The target is tubulin-specific chaperone A from Apatococcus, or possibly one domain of it.

Target sequence: MSDITRQLKIKTGSVKRLCKELIMYRKEQLQHEKKLQQMKLAGAEPHQLKHQENVVAEATAVVPDTRERLETASLELEGLITAAKEGPELSAARDSLQQAATALEPEQ

Starting minibinder: SEREALRAEFNEEAYQEAKELIEDIVKEGKGTPEQIKQFKEQLEKARRDGNFAALLPTLLAALS

Modelled complex:
Amino acid sequence: MSDITRQLKIKTGSVKRLCKELIMYRKEQLQHEKKLQQMKLAGAEPHQLKHQENVVAEATAVVPDTRERLETASLELEGLITAAKEGPELSAARDSLQQAATALEPEQ
Amino acid sequence: SEREALRAEFNEEAYQEAKELIEDIVKEGKGTPEQIKQFKEQLEKARRDGNFAALLPTLLAALS
Repeated sequence: MSDITRQLKIKTGSVKRLCKELIMYRKEQLQHEKKLQQMKLAGAEPHQLKHQENVVAEATAVVPDTRERLETASLELEGLITAAKEGPELSAARDSLQQAATALEPEQ
Repeated sequence: SEREALRAEFNEEAYQEAKELIEDIVKEGKGTPEQIKQFKEQLEKARRDGNFAALLPTLLAALS
């Protein structure tokens, strides 16, 4: 197996995993934000609101870290693609980069 | 939890990737017996820690 093909396989796996992590962390962030809004509407006591606000803050902080790791892995994979031969590994790498581009799009 | 299940799945995937690289190093004759022993020890440590960030680039470099 060529060195470039091996690097493609490993980096493609990393990009795919980071995409799934980013989607999951954003889903968790949204769920925690919804819970906070429901607690406010229900008149939750200030201590309960403060606790949920801290949960939202923690969930929010992990998203940009994961985004940065995905951007870095994607750039490295793009560099590998330029030297790669056609084949199933290159096709998978391109698919993973399309997934990454979608995952990195700003939310409305 | 979904987070724990996802991390376990990813840990197993990365473990298999690293294990395959070590097998390639052995097959291609690109490590001493002592280096191979250390790679295998690092593989099991990375699995326990759930962190392959340092190991995968190290193994790829050994194959370059």

All structures and binding outcomes here are computed predictions, not measurements.

## Design 1

The first changes to the binder are Asp24Lys and Leu60Tyr. Asp24, in helix 1, forms a salt bridge with target Arg6, while Leu60, in helix 3, rests against target Arg6 and Ile10.

The pair likely makes a much looser binder than the starting design, which remains the baseline. No reliable pose emerges. Lysine may repel Arg6, and tyrosine may crowd it.

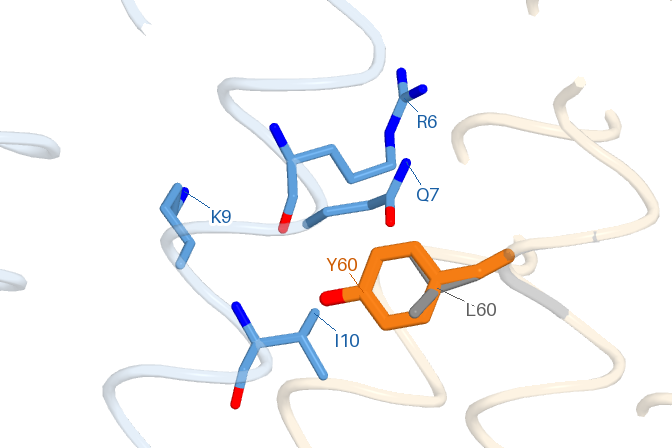
Leu60Tyr overlaid on the baseline pose near target Arg6 and Ile10, with the old side chain gray, the new one orange and target residues blue. Here and below, any dashes link polar atoms that lie close in one sampled model; the text goes by what most predictions agree on, which may be fewer bonds.

## Design 2

Phe10Ile changes a helix 1 residue lying against target Arg17, Lys20 and Glu21. It comes with Pro57Leu in helix 3, where the proline has no consistent target contact.

This variant is a keeper, predicted to bind better, and becomes the baseline. Ile10 still touches Arg17 and Glu21, binder Glu13 switches its salt bridge from Arg17 to Lys20, and binder Arg3 loses contact with target Met24. Leu57 has no consistent contact either. Isoleucine may fit more easily, or removing proline may steady helix 3.

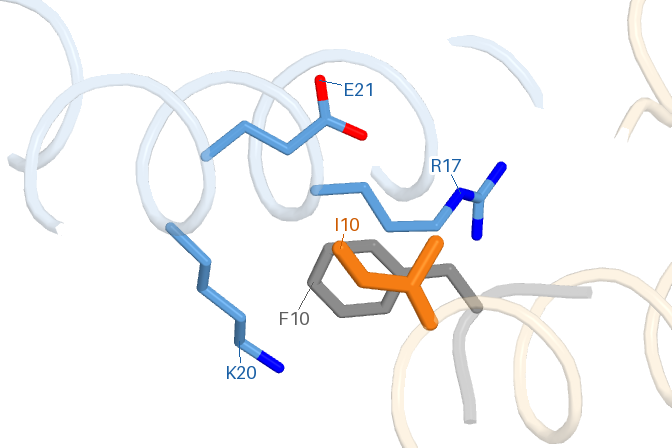
Phe10Ile with target Arg17, Lys20 and Glu21.

## Design 3

Glu20Ile and Asp24Glu alter two helix 1 acids, paired with target Lys9 and Arg6 respectively.

With both in place, the binder is predicted to underperform the baseline, so neither stays. Glu24 keeps the Arg6 bridge, but Ile20 finds no lasting partner. The cost could come from the lost bridge, an exposed hydrophobic side chain or the longer acid at 24.

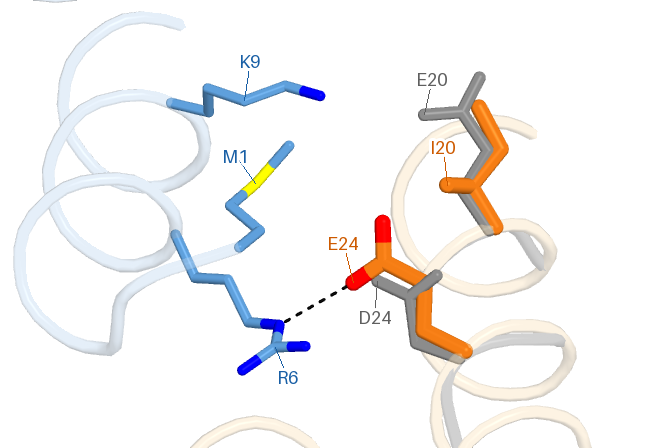
Asp24Glu and Glu20Ile with target Met1, Arg6 and Lys9.

## Design 4

Leu6Asp and Leu63Lys put charges in place of two leucines. Leu6, in helix 1, sits against target Lys20 and Met24, and Leu63, in helix 3, against target Arg6.

If these changes are made, the binder is expected to bind far worse, so they are dropped. Its position becomes uncertain. Aspartate is probably a poor partner for nonpolar Met24, and lysine brings positive charge toward Arg6.

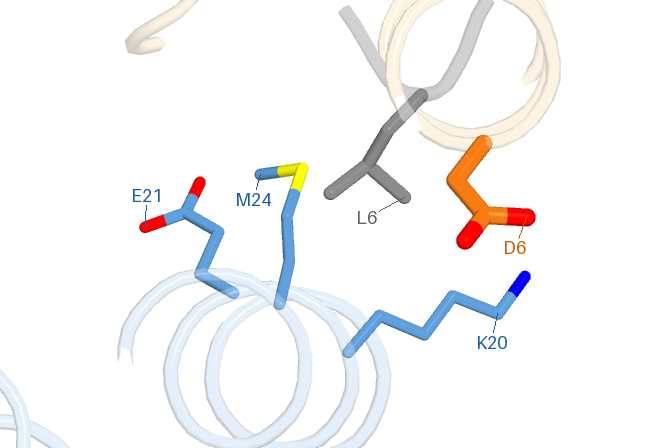
Leu6Asp with target Lys20, Glu21 and Met24.

## Design 5

Glu9Leu and Ala14His both fall in helix 1. Glu9 forms a salt bridge with target Lys20, and Ala14 touches target Arg17.

They likely loosen binding greatly, and the baseline stands. There is no dependable pose to inspect, but leucine cannot keep the salt bridge, and histidine's polar ring may sit badly against Arg17.

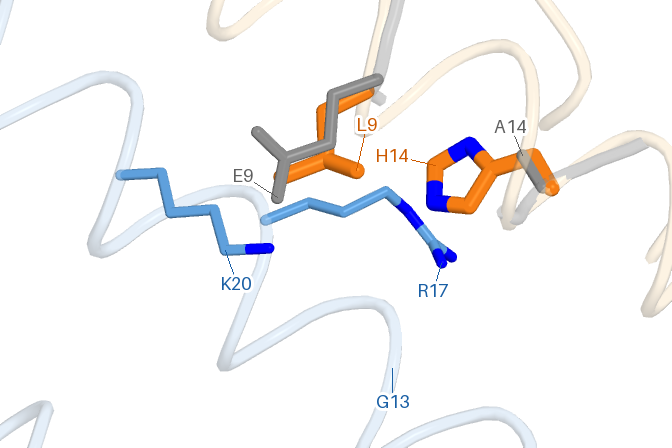
Ala14His and Glu9Leu overlaid on the baseline pose near target Gly13, Arg17 and Lys20.

## Design 6

Next come Glu2Leu and Leu6Phe. Glu2, early in helix 1, touches target Met24 and pairs with target Lys27. Leu6 contacts target Lys20 and Met24.

This one is dropped, with far worse predicted binding and no trustworthy pose. Phenylalanine keeps position 6 hydrophobic, so its shape may be at fault, although the changes at 2 and 6 cannot be separated.

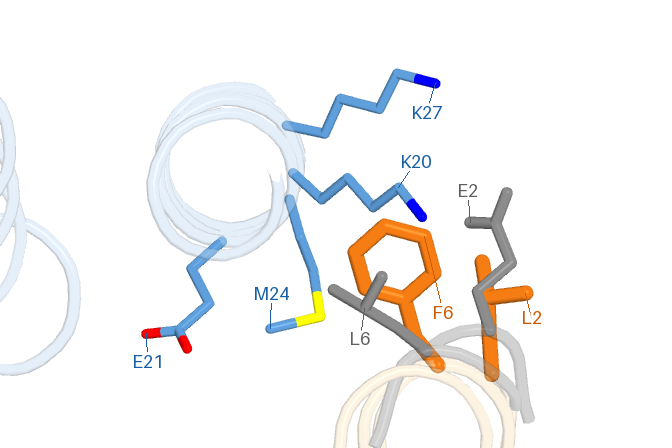
Leu6Phe and Glu2Leu with target Lys20, Glu21, Met24 and Lys27.

## Design 7

Leu6His again changes the leucine against target Lys20 and Met24, while Leu60Ile changes the one against target Arg6 and Ile10.

With these in place, the modelled binder falls far short of the baseline, and both are discarded. It cannot be placed with confidence. Position 6 may need a flexible aliphatic side chain, and isoleucine's branch near the backbone may fit poorly at 60.

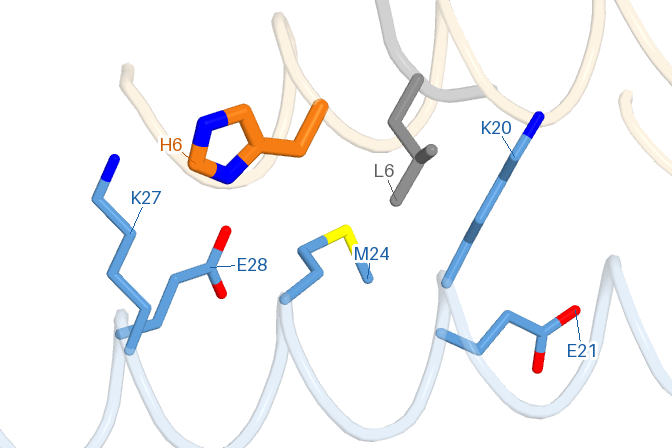
Leu6His with target Lys20, Glu21, Met24, Lys27 and Glu28.

## Design 8

Arg3Tyr and Asp24Phe introduce aromatic rings into helix 1. Arg3 lies against target Tyr25 and forms a salt bridge with target Glu28, while Asp24 pairs with target Arg6.

If both are made, binding is predicted to be far worse, so the baseline is unchanged. No clear pose results, plausibly because charge pairs disappear at both ends of the interface.

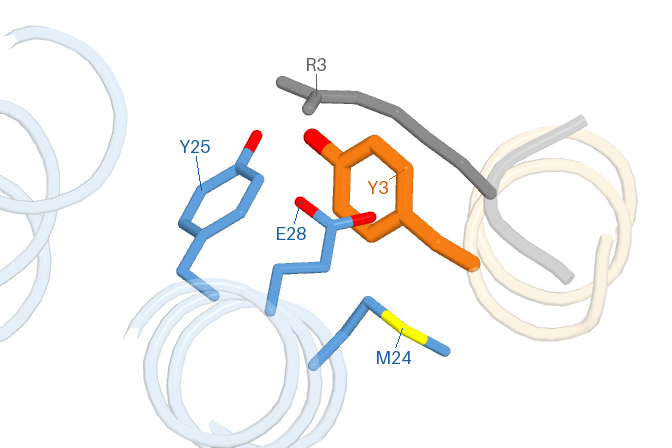
Arg3Tyr overlaid on the baseline pose near target Met24, Tyr25 and Glu28.

## Design 9

Leu21Met and Glu28Ala change further helix 1 positions. Leu21 contacts target Arg6 and Ile10, and binder Glu28 forms another salt bridge with Arg6.

The pair likely gives a much looser binder and is set aside. The pose is unresolved. Methionine is a mild substitution, which makes the lost acid a tempting explanation, but leucine's shape could matter too.

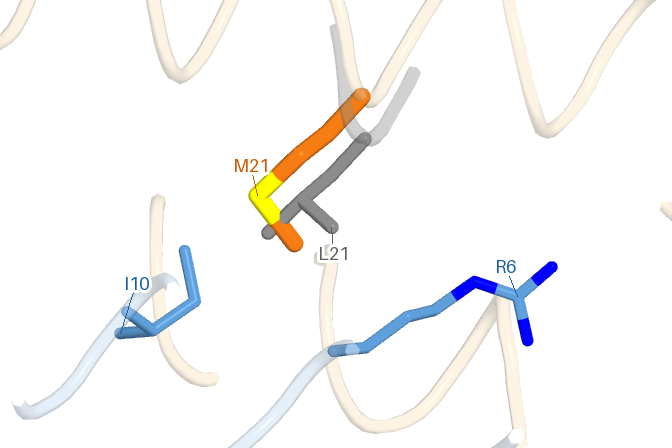
Leu21Met with target Arg6 and Ile10.

## Design 10

Arg3Lys changes the residue meeting target Tyr25 and Glu28, and Leu21Phe the one meeting target Arg6 and Ile10.

This variant is dropped, as predicted binding is far worse and no convincing pose appears. Lysine keeps the charge but lacks arginine's flat, hydrogen-bonding head, while phenylalanine may be too bulky at 21.

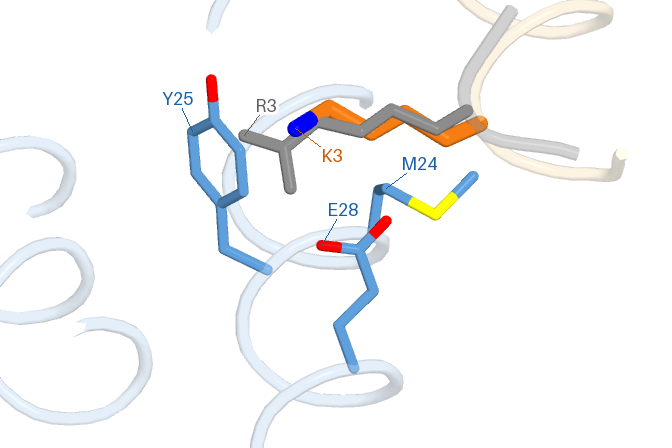
Arg3Lys with target Met24, Tyr25 and Glu28.

## Design 11

Ala14Leu enlarges the side chain touching target Arg17, and Leu63Ala shrinks one touching target Arg6.

With these in place, the binder is predicted to outperform the baseline, and replaces it. Both positions keep their partners. Binder Arg3 regains target Met24, binder Leu6 reaches target Glu21, and binder Glu13 pairs with Arg17 again. Meanwhile, binder Glu2 loses Met24, and binder Arg7 loses its links to target Glu21 and Tyr25. Leucine may cover more of Arg17's nonpolar stem, or alanine may give Arg6 room.

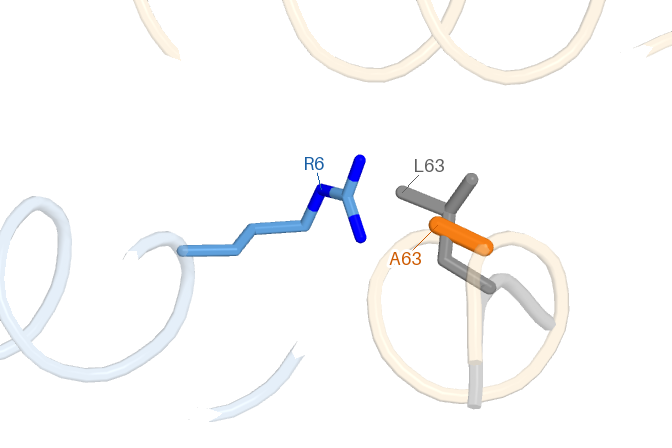
Leu63Ala with target Arg6.

## Design 12

Glu20Ser replaces the acid paired with target Lys9. Ala53Asp changes a helix 3 residue with no regular target contact.

If these are made, the binder should bind about equally well by prediction, so the baseline stays. Neither new residue holds a contact, though binder Arg7 recovers its bridge to target Glu21. The Lys9 bridge looks dispensable, suggesting that its loss alone does not explain design 3.

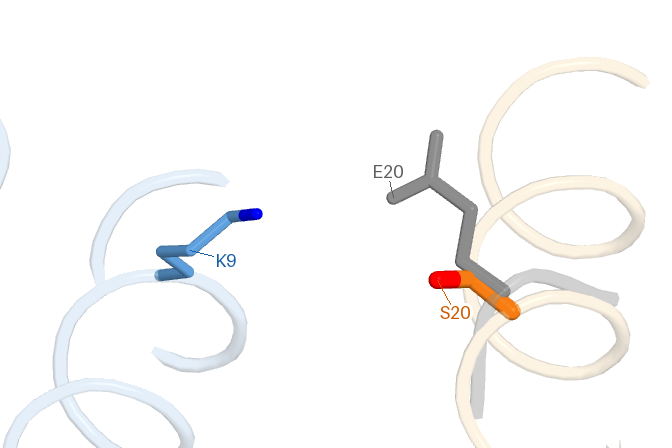
Glu20Ser with target Lys9.

## Design 13

Asp24Trp replaces an acid paired with target Arg6. Ser64His changes the binder's last residue, which only grazes target Asp3.

The pair likely makes binding much looser and is not kept. The binder has no well-defined pose. Since Ser64 is peripheral, trading a salt bridge for a large ring at 24 seems the likelier cause.

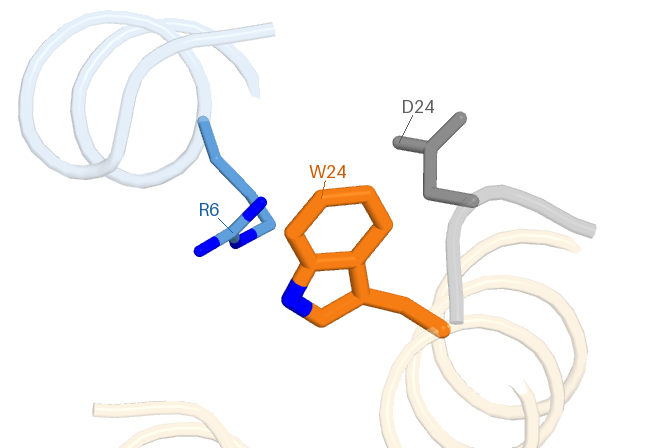
Asp24Trp with target Arg6.

## Design 14

Leu21Gly and Ala63Ile change two residues that both lean on target Arg6 in the baseline.

This is another variant to drop, with far worse predicted binding and an uncertain pose. Glycine removes a packing side chain and may weaken helix 1, while isoleucine may crowd Arg6.

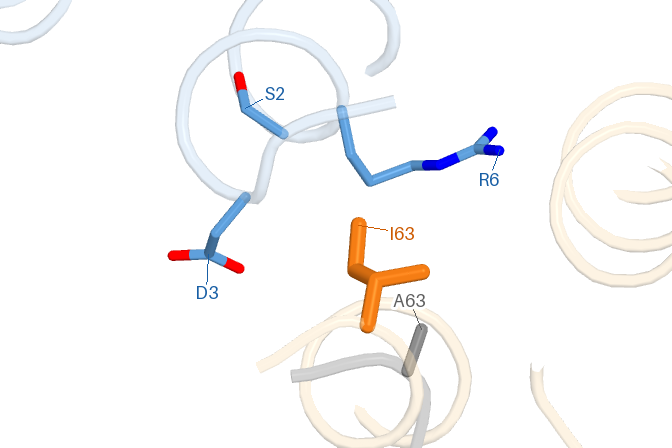
Ala63Ile with target Ser2, Asp3 and Arg6.

## Design 15

Glu2Gln neutralizes the partner of target Lys27. It comes with Ala53Asp, at the position lacking regular target contact.

With both in place, the binder roughly matches the baseline in predicted binding, and neither is adopted. Gln2 only brushes target Met24 and Lys27, and Asp53 stays out of the interface. Binder Arg7 gains a bridge to target Glu21 as binder Glu20 loses its bridge to target Lys9, so these effects may cancel.

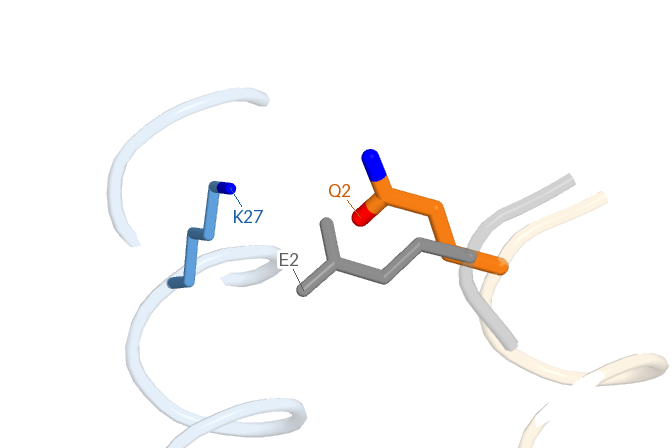
Glu2Gln with target Lys27.

## Design 16

Glu13Asp shortens the helix 1 acid that pairs with target Arg17 and Lys20. Leu60Met changes the helix 3 residue against target Arg6 and Ile10.

If both are made, the binder is predicted to bind better, and this becomes the baseline. Asp13 bridges only to Arg17. Met60 keeps leucine's contacts and adds target Gln7, while binder Leu21 regains target Ile10. Flexible, unbranched methionine may fill this patch better, though Asp13 could also contribute.

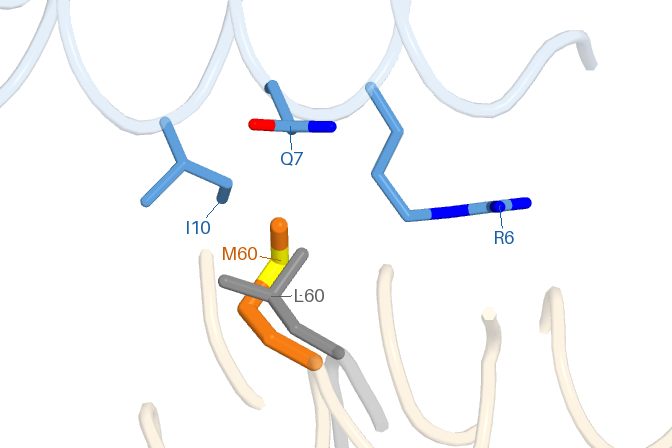
Leu60Met with target Arg6, Gln7 and Ile10.

## Design 17

Glu2Gln and Ala53Asp return on the updated baseline, where Glu2 pairs with target Lys27 and Ala53 still has no consistent partner.

They likely make the binder neither tighter nor looser, and are left out. Gln2 just skims target Lys27 and Gln31, and Asp53 gains no lasting contact. The Lys27 bridge apparently adds little.

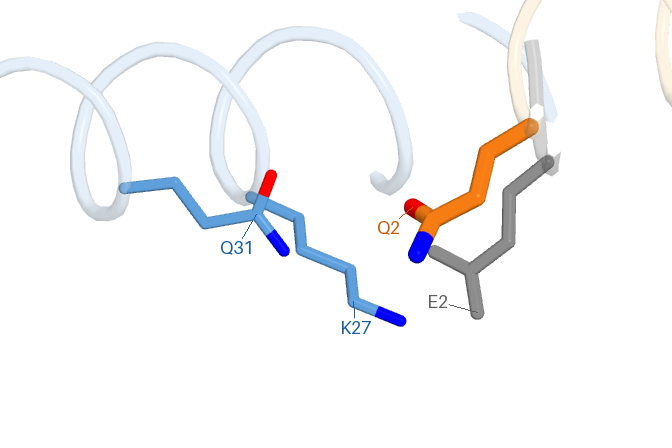
Glu2Gln with target Lys27 and Gln31.

## What the target wants

The best binder is design 16, carrying Phe10Ile, Glu13Asp, Ala14Leu, Pro57Leu, Leu60Met and Leu63Ala. It is predicted to bind far better than the start, with a confidently modelled interface.

Final sequence: SEREALRAEINEDLYQEAKELIEDIVKEGKGTPEQIKQFKEQLEKARRDGNFAALLLTLMAAAS

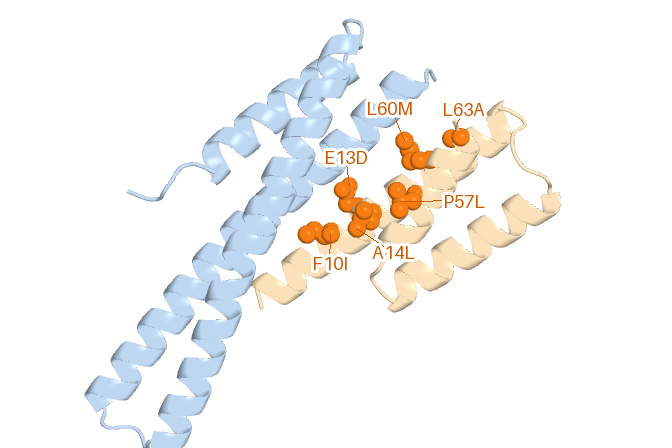
The final complex, with the target pale blue, the binder pale orange and side chains that differ from the start as orange spheres.

Because every change came with another, individual preferences are inferences. Around target Arg6 and Ile10, the predictions favor binder acids Asp24 and Glu28, with nonpolar packing from Leu21, Met60 and a small Ala63.

In the middle, they favor aliphatic Ile10 and Leu14 on the binder against target Arg17, with binder Asp13 and Glu17 pairing with its charge and binder Glu9 pairing with target Lys20. At the other end, they favor binder Leu6 against target Met24 and binder Arg3 paired with target Glu28.

Binder positions 2 and 20 appear to accept neutral polar residues, and 53 accepts an acid. The predictions argue against added positive charge near target Arg6, rings at binder positions 3, 6, 21, 24 or 60, and replacing Leu6 or Leu21 at all.